# Substitutions in a minibinder against a DNA polymerase V subunit

The binder covers a surface of strands and loops, where aromatic and aliphatic side chains lie among exposed backbone groups and acidic residues. This surface belongs to the target, the autoproteolytic subunit of translesion error-prone DNA polymerase V from Hymenobacter. The binder has 76 residues and three helices. Every structure and outcome here is computed, not measured in an assay.

Target: MREFVVVSVLRQPVWLPFIQSLVPAGFPSPAQDHESAALDLNALLLPHPDATYLIRAYGDSMMGGEDGIRSGSLLAVDCTLEPRSNDVVIASLDGMDYTLKRLIQRPDQSWWLVPDNPTYPAIPIDTPDVFTVWGVVTHIVNETRPGKLGQYVRAR

Starting binder: SDLENQRALIKALMLAMPKKAKGAKYMIEQFEKHIRGAERKARTPEQKDFLELLREAKREYEKAYREAEREERRAQ

The two are predicted to dock like this:
């Protein structure tokens, strides 16, 4: 069953005005300081933009968690991070299928793939010699108005 | 459908090339383990094509590792 869809986008900078501080603790004169006028959004937000790919969450297996993932969420996935307990990961248990789950080390030191939606079963990692992690989710984007993210998956 | 999505993931990873040798090495290890699993399971022509895509991706990451390692040695 599909739990995510890989988003294929052109890697082009998205130059946006940047407001560097807030009032009173630093709301600047951003309109007059246009030296900060445009920053590449990818460079601003992502620790490793060159090693990050985008997916779109599908289904409800990750709903209900503190991170707010739901069907249609856009996720930035950093493939160079070694996963830690409590990371949301793209992983494979068996070399053929991929899943989006929370990686949890339990007190008995066993490792589990845990859906944030408790109505779905947790899955023990029984075969560590073929268990793989293909990235750690670092950012989650949810639309305040539905439907717009689908338009950004098209390369042309 | 699932195999199509898996292929899209691997192709995206071939575009997401790490600049640090440590990150590239980590990903090479994931490719090695995944290829081991896929070799045990691949039966159909489509699955064997996917296995070859995995091998191609691993080769690209090995190239990225060598480039990063060279640059890191020069910076030290």
């Amino acid at each position: 069953m599909r739990e995510f869809v890989v988003v294929s986008v052109l890697r082009q900078p998205v130059w946006l005005p940047f407001i560097q501080s807030l009032v009173p603790a630093g709301f600047p004169s951003p309109a007059q300081d246009h030296e900060s006028a445009a920053l590449d959004l990818n460079a601003l937000l992502l620790p490793h933009p060159d090693a990050t790919y985008l997916i779109r969450a599908y289904g409800d297996s990750m709903m209900g968690g503190e991170d707010g993932i739901r069907s249609g969420s856009l996720l930035a996935v950093d493939c160079t991070l070694e996963p830690r307990s409590n990371d949301v990961v793209i992983a494979s248990l068996d070399g053929m299928d991929y899943t989006l789950k929370r990686l949890i080390q339990r007190p008995d030191q066993s490792w589990w793939l845990v859906p944030d939606n408790p109505t779905y079963p947790a899955i023990p990692i029984d075969t560590p010699d073929v268990f793989t992690v293909w990235g750690v989710v670092t950012h989650i984007v949810n639309e305040t108005r539905p439907g717009k993210l689908g338009q950004y998956v098209r390369a042309r | 459908s699932d195999l199509e999505n898996q292929r899209a993931l691997i192709k995206a990873l071939m575009l997401a090339m790490p600049k640090k040798a440590k990150g590239a090495k980590y990903m090479i290890e994931q490719f090695e383990k995944h290829i081991r699993g896929a070799e045990r399971k691949a039966r159909t022509p489509e699955q064997k094509d996917f296995l070859e895509l995995l091998r191609e991706a691993k080769r690209e990451y090995e190239k990225a590792y060598r480039e990063a390692e060279r640059e890191e040695r020069r910076a030290q």

Each mutant is made from the running best, initially the starting binder, and compared with it. All substitutions are in the binder.

## Tyrosine 26 to isoleucine, phenylalanine 31 to methionine, lysine 33 to tryptophan

Is predicted binding diminished in this triple mutant?

Result: Yes, greatly diminished. In the starting helix 2, Tyr26 rests on target Glu82 and Pro83, Phe31 meets target Trp134, and Lys33 hydrogen-bonds to the backbone of target Pro128 and Phe131. The mutant cannot be placed reliably on the target, so its contacts are unknown and no single substitution can be blamed.

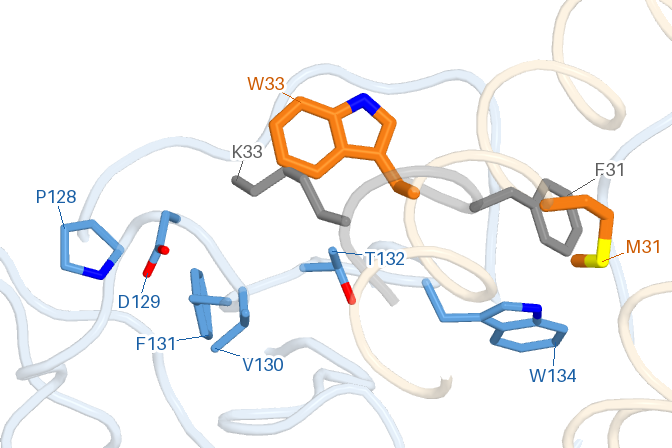
Lysine 33 to tryptophan and phenylalanine 31 to methionine, with old side chains gray, new ones orange, and target residues, including Asp129 and Trp134, blue. Here and below, any dashes link polar atoms that lie close in one sampled model; the description keeps to bonds found in a majority of the models.

## Proline 18 to alanine

Does proline 18 to alanine leave predicted binding unchanged?

Result: No, it falls sharply. Pro18, in the binder's loop between helices 1 and 2, lies against target Thr80. With alanine, no dependable arrangement of the complex emerges. Proline restricts the backbone, so it may shape this loop as well as supply a contact.

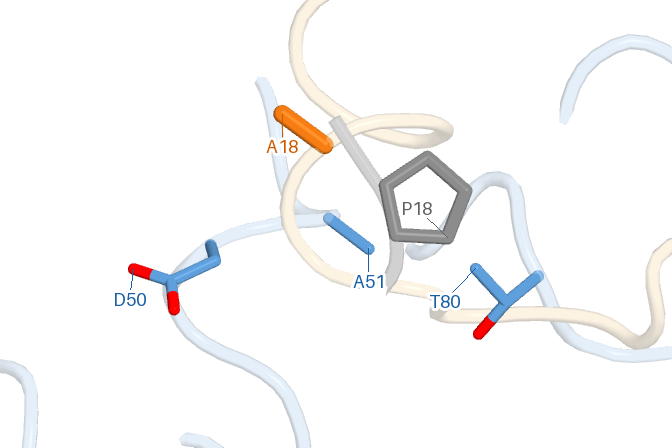
Proline 18 to alanine, overlaid on the earlier design's pose, near target Asp50, Ala51 and Thr80.

## Glutamine 6 to asparagine

Does the glutamine 6 to asparagine mutant gain or lose predicted affinity?

Result: It gains, and becomes the running best. The shorter amide in helix 1 keeps a hydrogen bond to the backbone of target Met96 and contact with target Tyr98, but gives up a hydrogen bond to target Asp97. Binder Leu9 and Ile10 now reach target Phe4 and Trp134, respectively, while some other contacts lapse. The helix may settle more favorably with the shorter side chain.

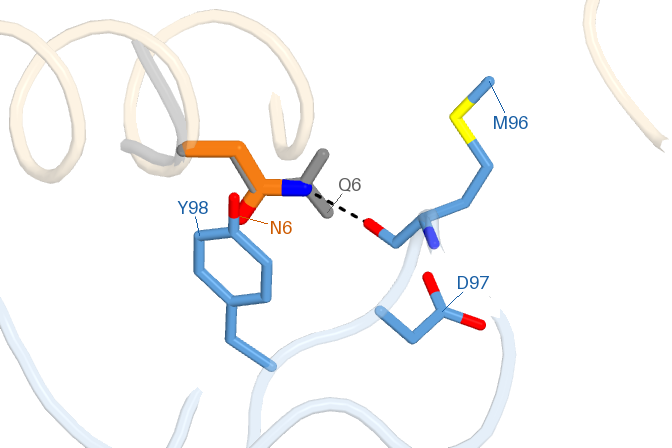
Glutamine 6 to asparagine beside target Met96, Asp97 and Tyr98.

## Leucine 15 to phenylalanine, glutamine 30 to arginine, leucine 54 to lysine

Where does this mutant stand against the running best in predicted binding?

Result: Far behind. Position 15, in helix 1, loses its backbone hydrogen bond to target Arg11. In helix 2, Arg30 retains glutamine's bond to the backbone of target Val133 and adds others, while Lys54 in helix 3 bonds to the backbone of target Gly95. However, binder Leu13, Ala16 and Pro18 lose contact with target Cys79, Ala51 and Thr80. The new bonds may not repay that lost packing.

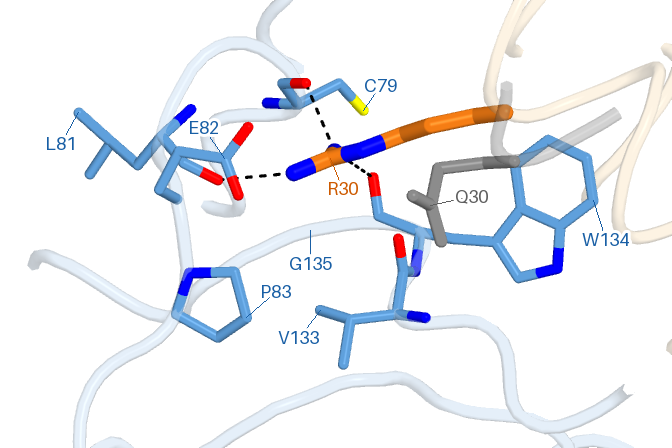
Glutamine 30 to arginine near target Cys79, Val133 and Trp134.

## Methionine 27 to leucine, histidine 34 to asparagine, glutamate 56 to glutamine

Is this combination predicted to be affinity-enhancing, affinity-reducing or affinity-neutral?

Result: Affinity-enhancing, and all three substitutions join Asn6 in the running best. In helix 2, Leu27 covers target Cys79 and Trp134 as methionine does. Asn34 preserves histidine's hydrogen bonds to target Tyr98 and the Gly95 backbone, and adds one to target Trp134. Position 56, in helix 3, has no lasting target contact before or after. The added bond is a plausible contributor, but its effect is not isolated.

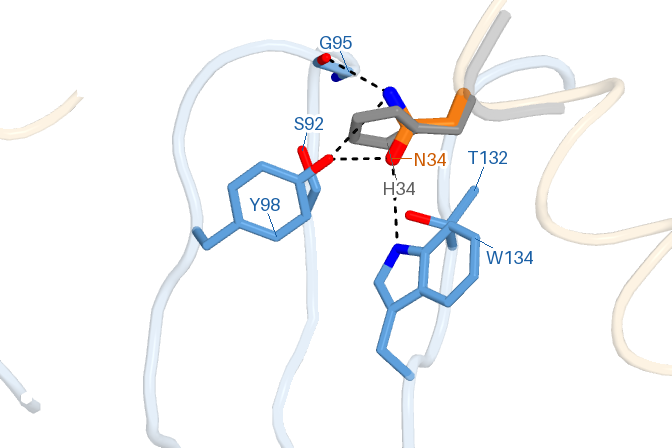
Histidine 34 to asparagine among target Gly95, Tyr98 and Trp134.

## Leucine 13 to arginine, arginine 40 to glutamate, glutamine 47 to glutamate

How is predicted binding affected by these substitutions?

Result: Very negatively. In helix 1, Leu13 sits against target Tyr53, Cys79 and Trp134; arginine bonds to the Trp134 backbone but leaves Tyr53. Reversing the charge at binder position 40 removes a salt bridge to target Asp129, while position 47 stays on target Met96. Both a charge in a nonpolar patch and the broken bridge could be costly.

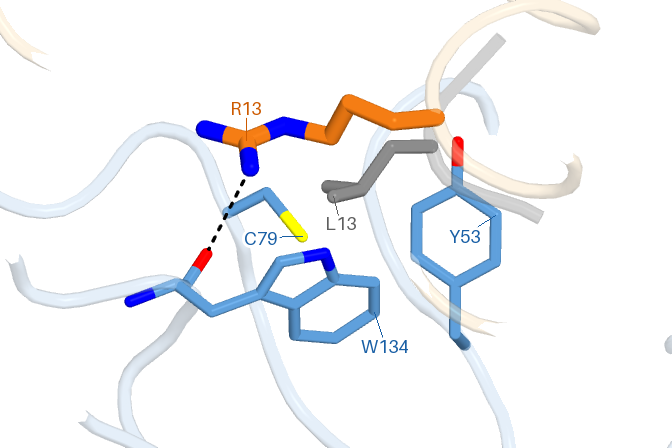
Leucine 13 to arginine beside target Tyr53, Cys79 and Trp134.

## Alanine 16 to valine

Is predicted binding diminished by alanine 16 to valine?

Result: No, it is about the same, and the running best keeps alanine. Either side chain at this loop position touches target Ala51, so the extra bulk finds no new partner. Binder Asn5 loses its hydrogen bond to the backbone of target Val6 without evident cost.

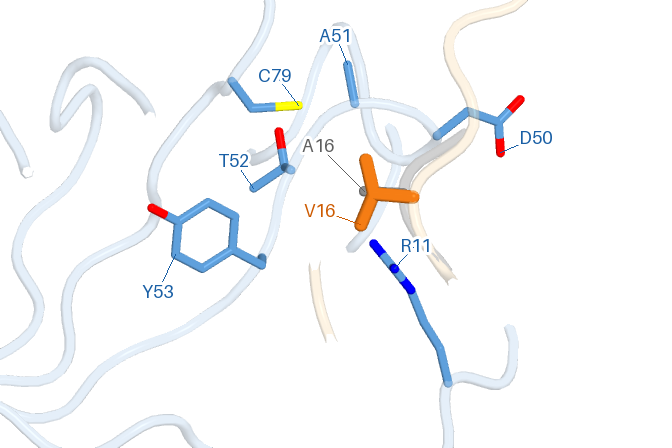
Alanine 16 to valine near target Asp50, Ala51 and Tyr53.

## Leucine 9 to methionine

Does leucine 9 to methionine leave predicted binding unchanged?

Result: Yes, essentially unchanged, so leucine stays. Leu9 in helix 1 nestles against target Val6, Tyr53 and Tyr98, and flexible methionine also reaches target Phe4. Meanwhile, binder Leu27 loses target Cys79 and Trp134, so gains and losses may cancel.

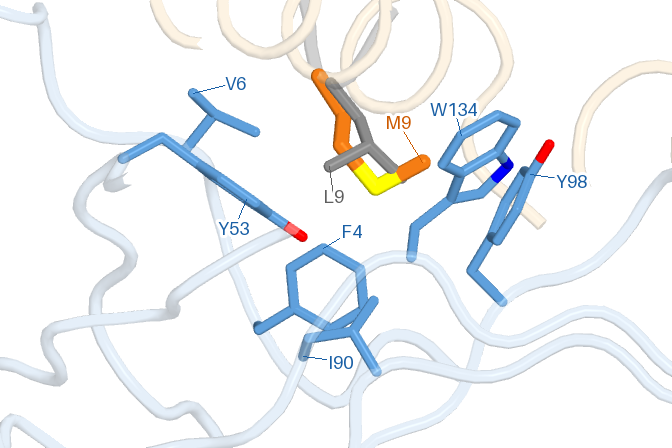
Leucine 9 to methionine among target Phe4, Val6, Tyr53 and Tyr98.

## Alanine 16 to methionine

Does the alanine 16 to methionine mutant gain or lose predicted affinity?

Result: Neither to any clear degree, and it is not kept. Methionine extends the loop's contact from target Ala51 to Thr52, Tyr53 and Cys79. Together with the valine mutant, this suggests that the position has room for larger nonpolar side chains but gains little from them.

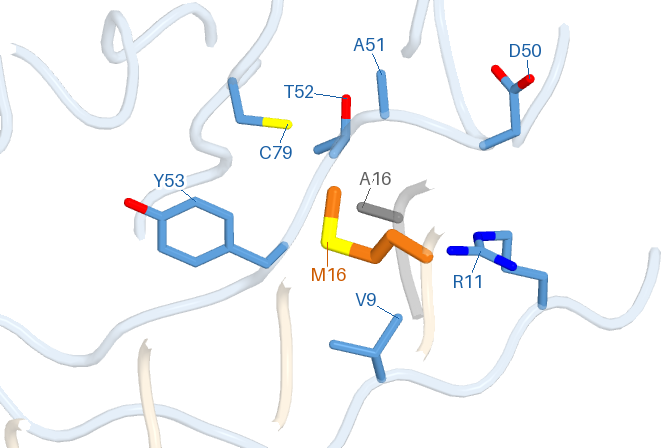
Alanine 16 to methionine beside target Ala51, Thr52, Tyr53 and Cys79.

## Leucine 9 to phenylalanine, arginine 40 to asparagine, phenylalanine 50 to tyrosine

Where does this mutant's predicted binding stand relative to the running best?

Result: Behind it. Binder Phe9 adds target Phe4, Ile90 and Trp134 to leucine's contacts, and Tyr50 in helix 3 trades packing against target Tyr98 for a hydrogen bond. Binder Asn40 cannot keep the salt bridge to target Asp129, and binder Asn5 loses its bonds to the backbone of target Phe4 and Val6. These polar losses may outweigh the wider packing, though each substitution's share is unknown.

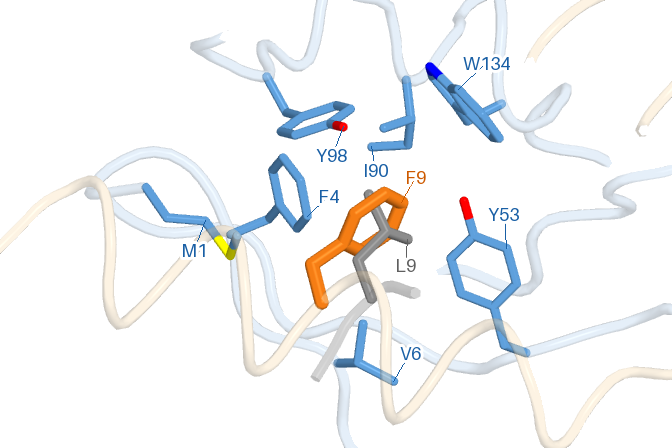
Leucine 9 to phenylalanine among target Phe4, Tyr53, Ile90, Tyr98 and Trp134.

## Glutamine 30 to leucine

Is glutamine 30 to leucine expected to enhance affinity, reduce it or be neutral?

Result: It is expected to reduce affinity. Gln30 in helix 2 lies against target Trp134 and hydrogen-bonds to the backbone of target Val133. Leucine touches target Thr132 and Trp134 but cannot make that bond, probably leaving a polar group on the strand without a partner.

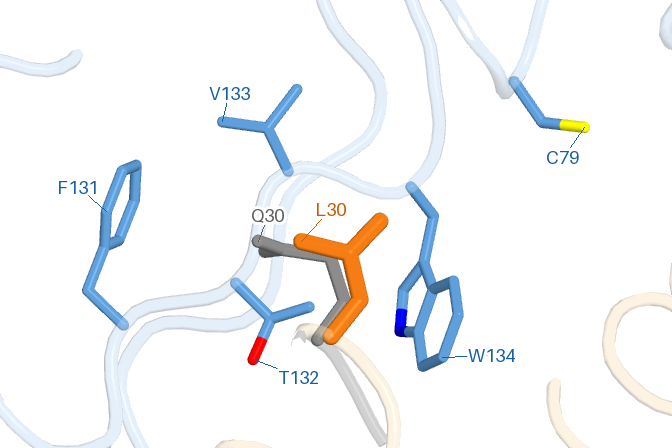
Glutamine 30 to leucine beside target Thr132, Val133 and Trp134.

## Glutamine 30 to methionine

How is predicted binding affected by glutamine 30 to methionine?

Result: Negatively. Methionine has a reach similar to glutamine's and contacts target Val133 and Trp134, yet it too lacks the hydrogen bond. The decline with both nonpolar shapes suggests that packing alone does not replace the amide.

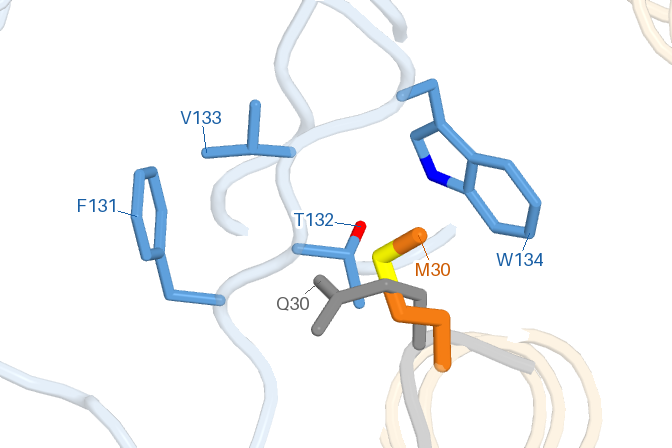
Glutamine 30 to methionine near target Thr132, Val133 and Trp134.

## Aspartate 2 to glutamate

Is predicted binding diminished in the aspartate 2 to glutamate mutant?

Result: No, it is roughly level, and aspartate remains. At the start of helix 1, Asp2 only grazes target Met1 and Arg2. The longer glutamate hydrogen-bonds to the Met1 backbone but brings its negative charge near target Asp97, which may offset the gain.

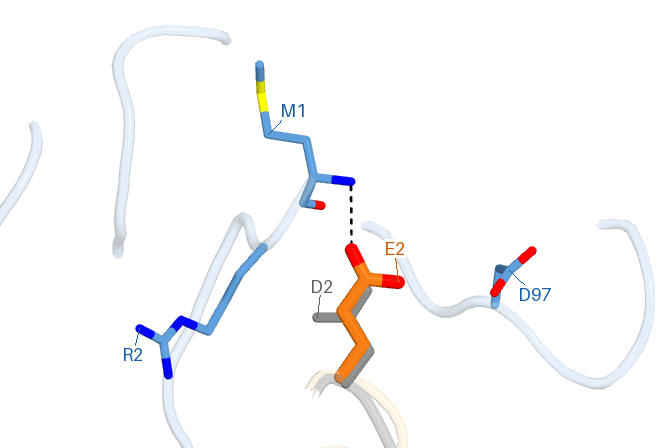
Aspartate 2 to glutamate near target Met1, Arg2 and Asp97.

## Asparagine 6 to isoleucine, alanine 38 to arginine, glutamine 47 to leucine

Do these substitutions leave predicted binding unchanged?

Result: No, it drops steeply. The three positions, one on each helix, all face the target loop around Met96. Isoleucine cannot reproduce Asn6's hydrogen bond to that backbone, and arginine may crowd a loop that Ala38 only brushes. These remain guesses, because the mutant's placement is too uncertain to show contacts.

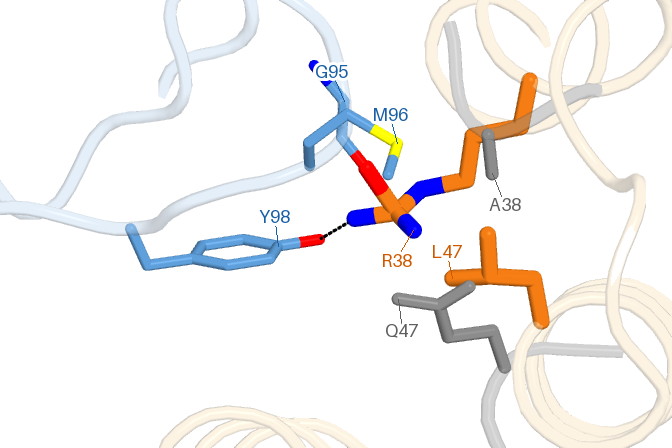
Alanine 38 to arginine and glutamine 47 to leucine near target Gly95, Met96 and Tyr98.

## Phenylalanine 31 to aspartate

Does the phenylalanine 31 to aspartate mutant gain or lose predicted affinity?

Result: It loses a great deal. Phe31 in helix 2 leans on target Trp134, whereas aspartate makes no stable contact. Binder Asn5 also loses its bonds to the target backbone, and binder Leu9 leaves target Val6. Replacing the ring with a small charged group may therefore disturb how both helices sit.

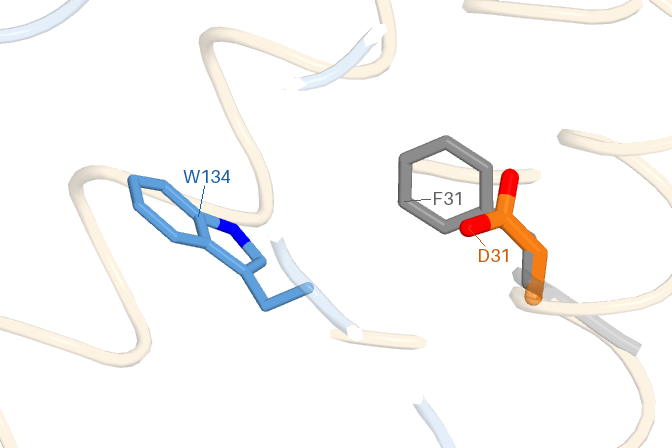
Phenylalanine 31 to aspartate beside target Trp134.

## Lysine 19 to glutamine, phenylalanine 31 to valine, arginine 36 to proline

Where does this mutant stand against the running best in predicted binding?

Result: Far behind. Loop position 19 hardly meets target Asp50 in either form, and binder Val31 still touches target Trp134. Pro36 loses arginine's hydrogen bond to the backbone of target Asp129 and its contact with target Val130. Binder Leu27 loses its packing on Trp134, and binder Asn34 its hydrogen bond to that residue. Proline may distort helix 2, although the smaller side chain at 31 could also contribute.

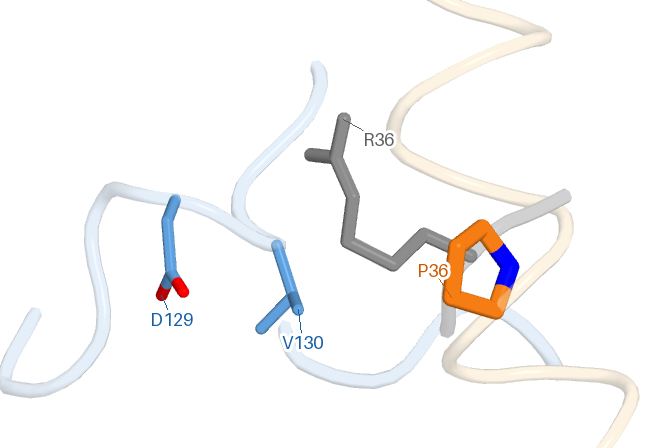
Arginine 36 to proline near target Asp129 and Val130.

## What does this target want from a binder?

The best design carries glutamine 6 to asparagine, methionine 27 to leucine, histidine 34 to asparagine and glutamate 56 to glutamine. Its interface is modelled with confidence, and its predicted binding is far better than the starting binder's.

Best design: SDLENNRALIKALMLAMPKKAKGAKYLIEQFEKNIRGAERKARTPEQKDFLELLRQAKREYEKAYREAEREERRAQ

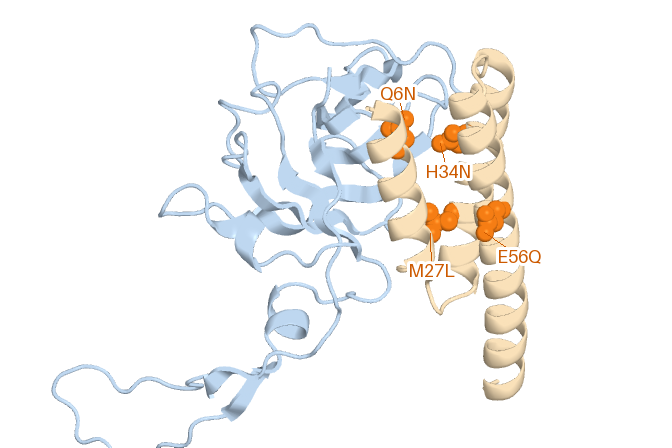
The whole final complex, with the target pale blue, the binder pale orange and side chains that differ from the start as orange spheres.

The predictions favor nonpolar side chains at binder positions 9, 13, 27 and 31, covering target Val6, Tyr53, Cys79, Tyr98 and Trp134. Around them, they favor amides that hydrogen-bond to the target backbone: binder Asn5, Asn6, Gln30 and Asn34. Single substitutions give the clearest support for Asn6, Pro18, Gln30 and Phe31. Keeping binder Lys33, Arg36 and Arg40 near target Asp129 also looks favorable, though that evidence comes only from combined substitutions.

Extra contacts alone bring no clear predicted benefit at binder positions 2, 9 or 16. The predictions disfavor alanine at 18, nonpolar replacements at 30 and aspartate at 31. Less certainly, they argue against a charge at 13, proline within helix 2 and loss of the salt bridge at 40.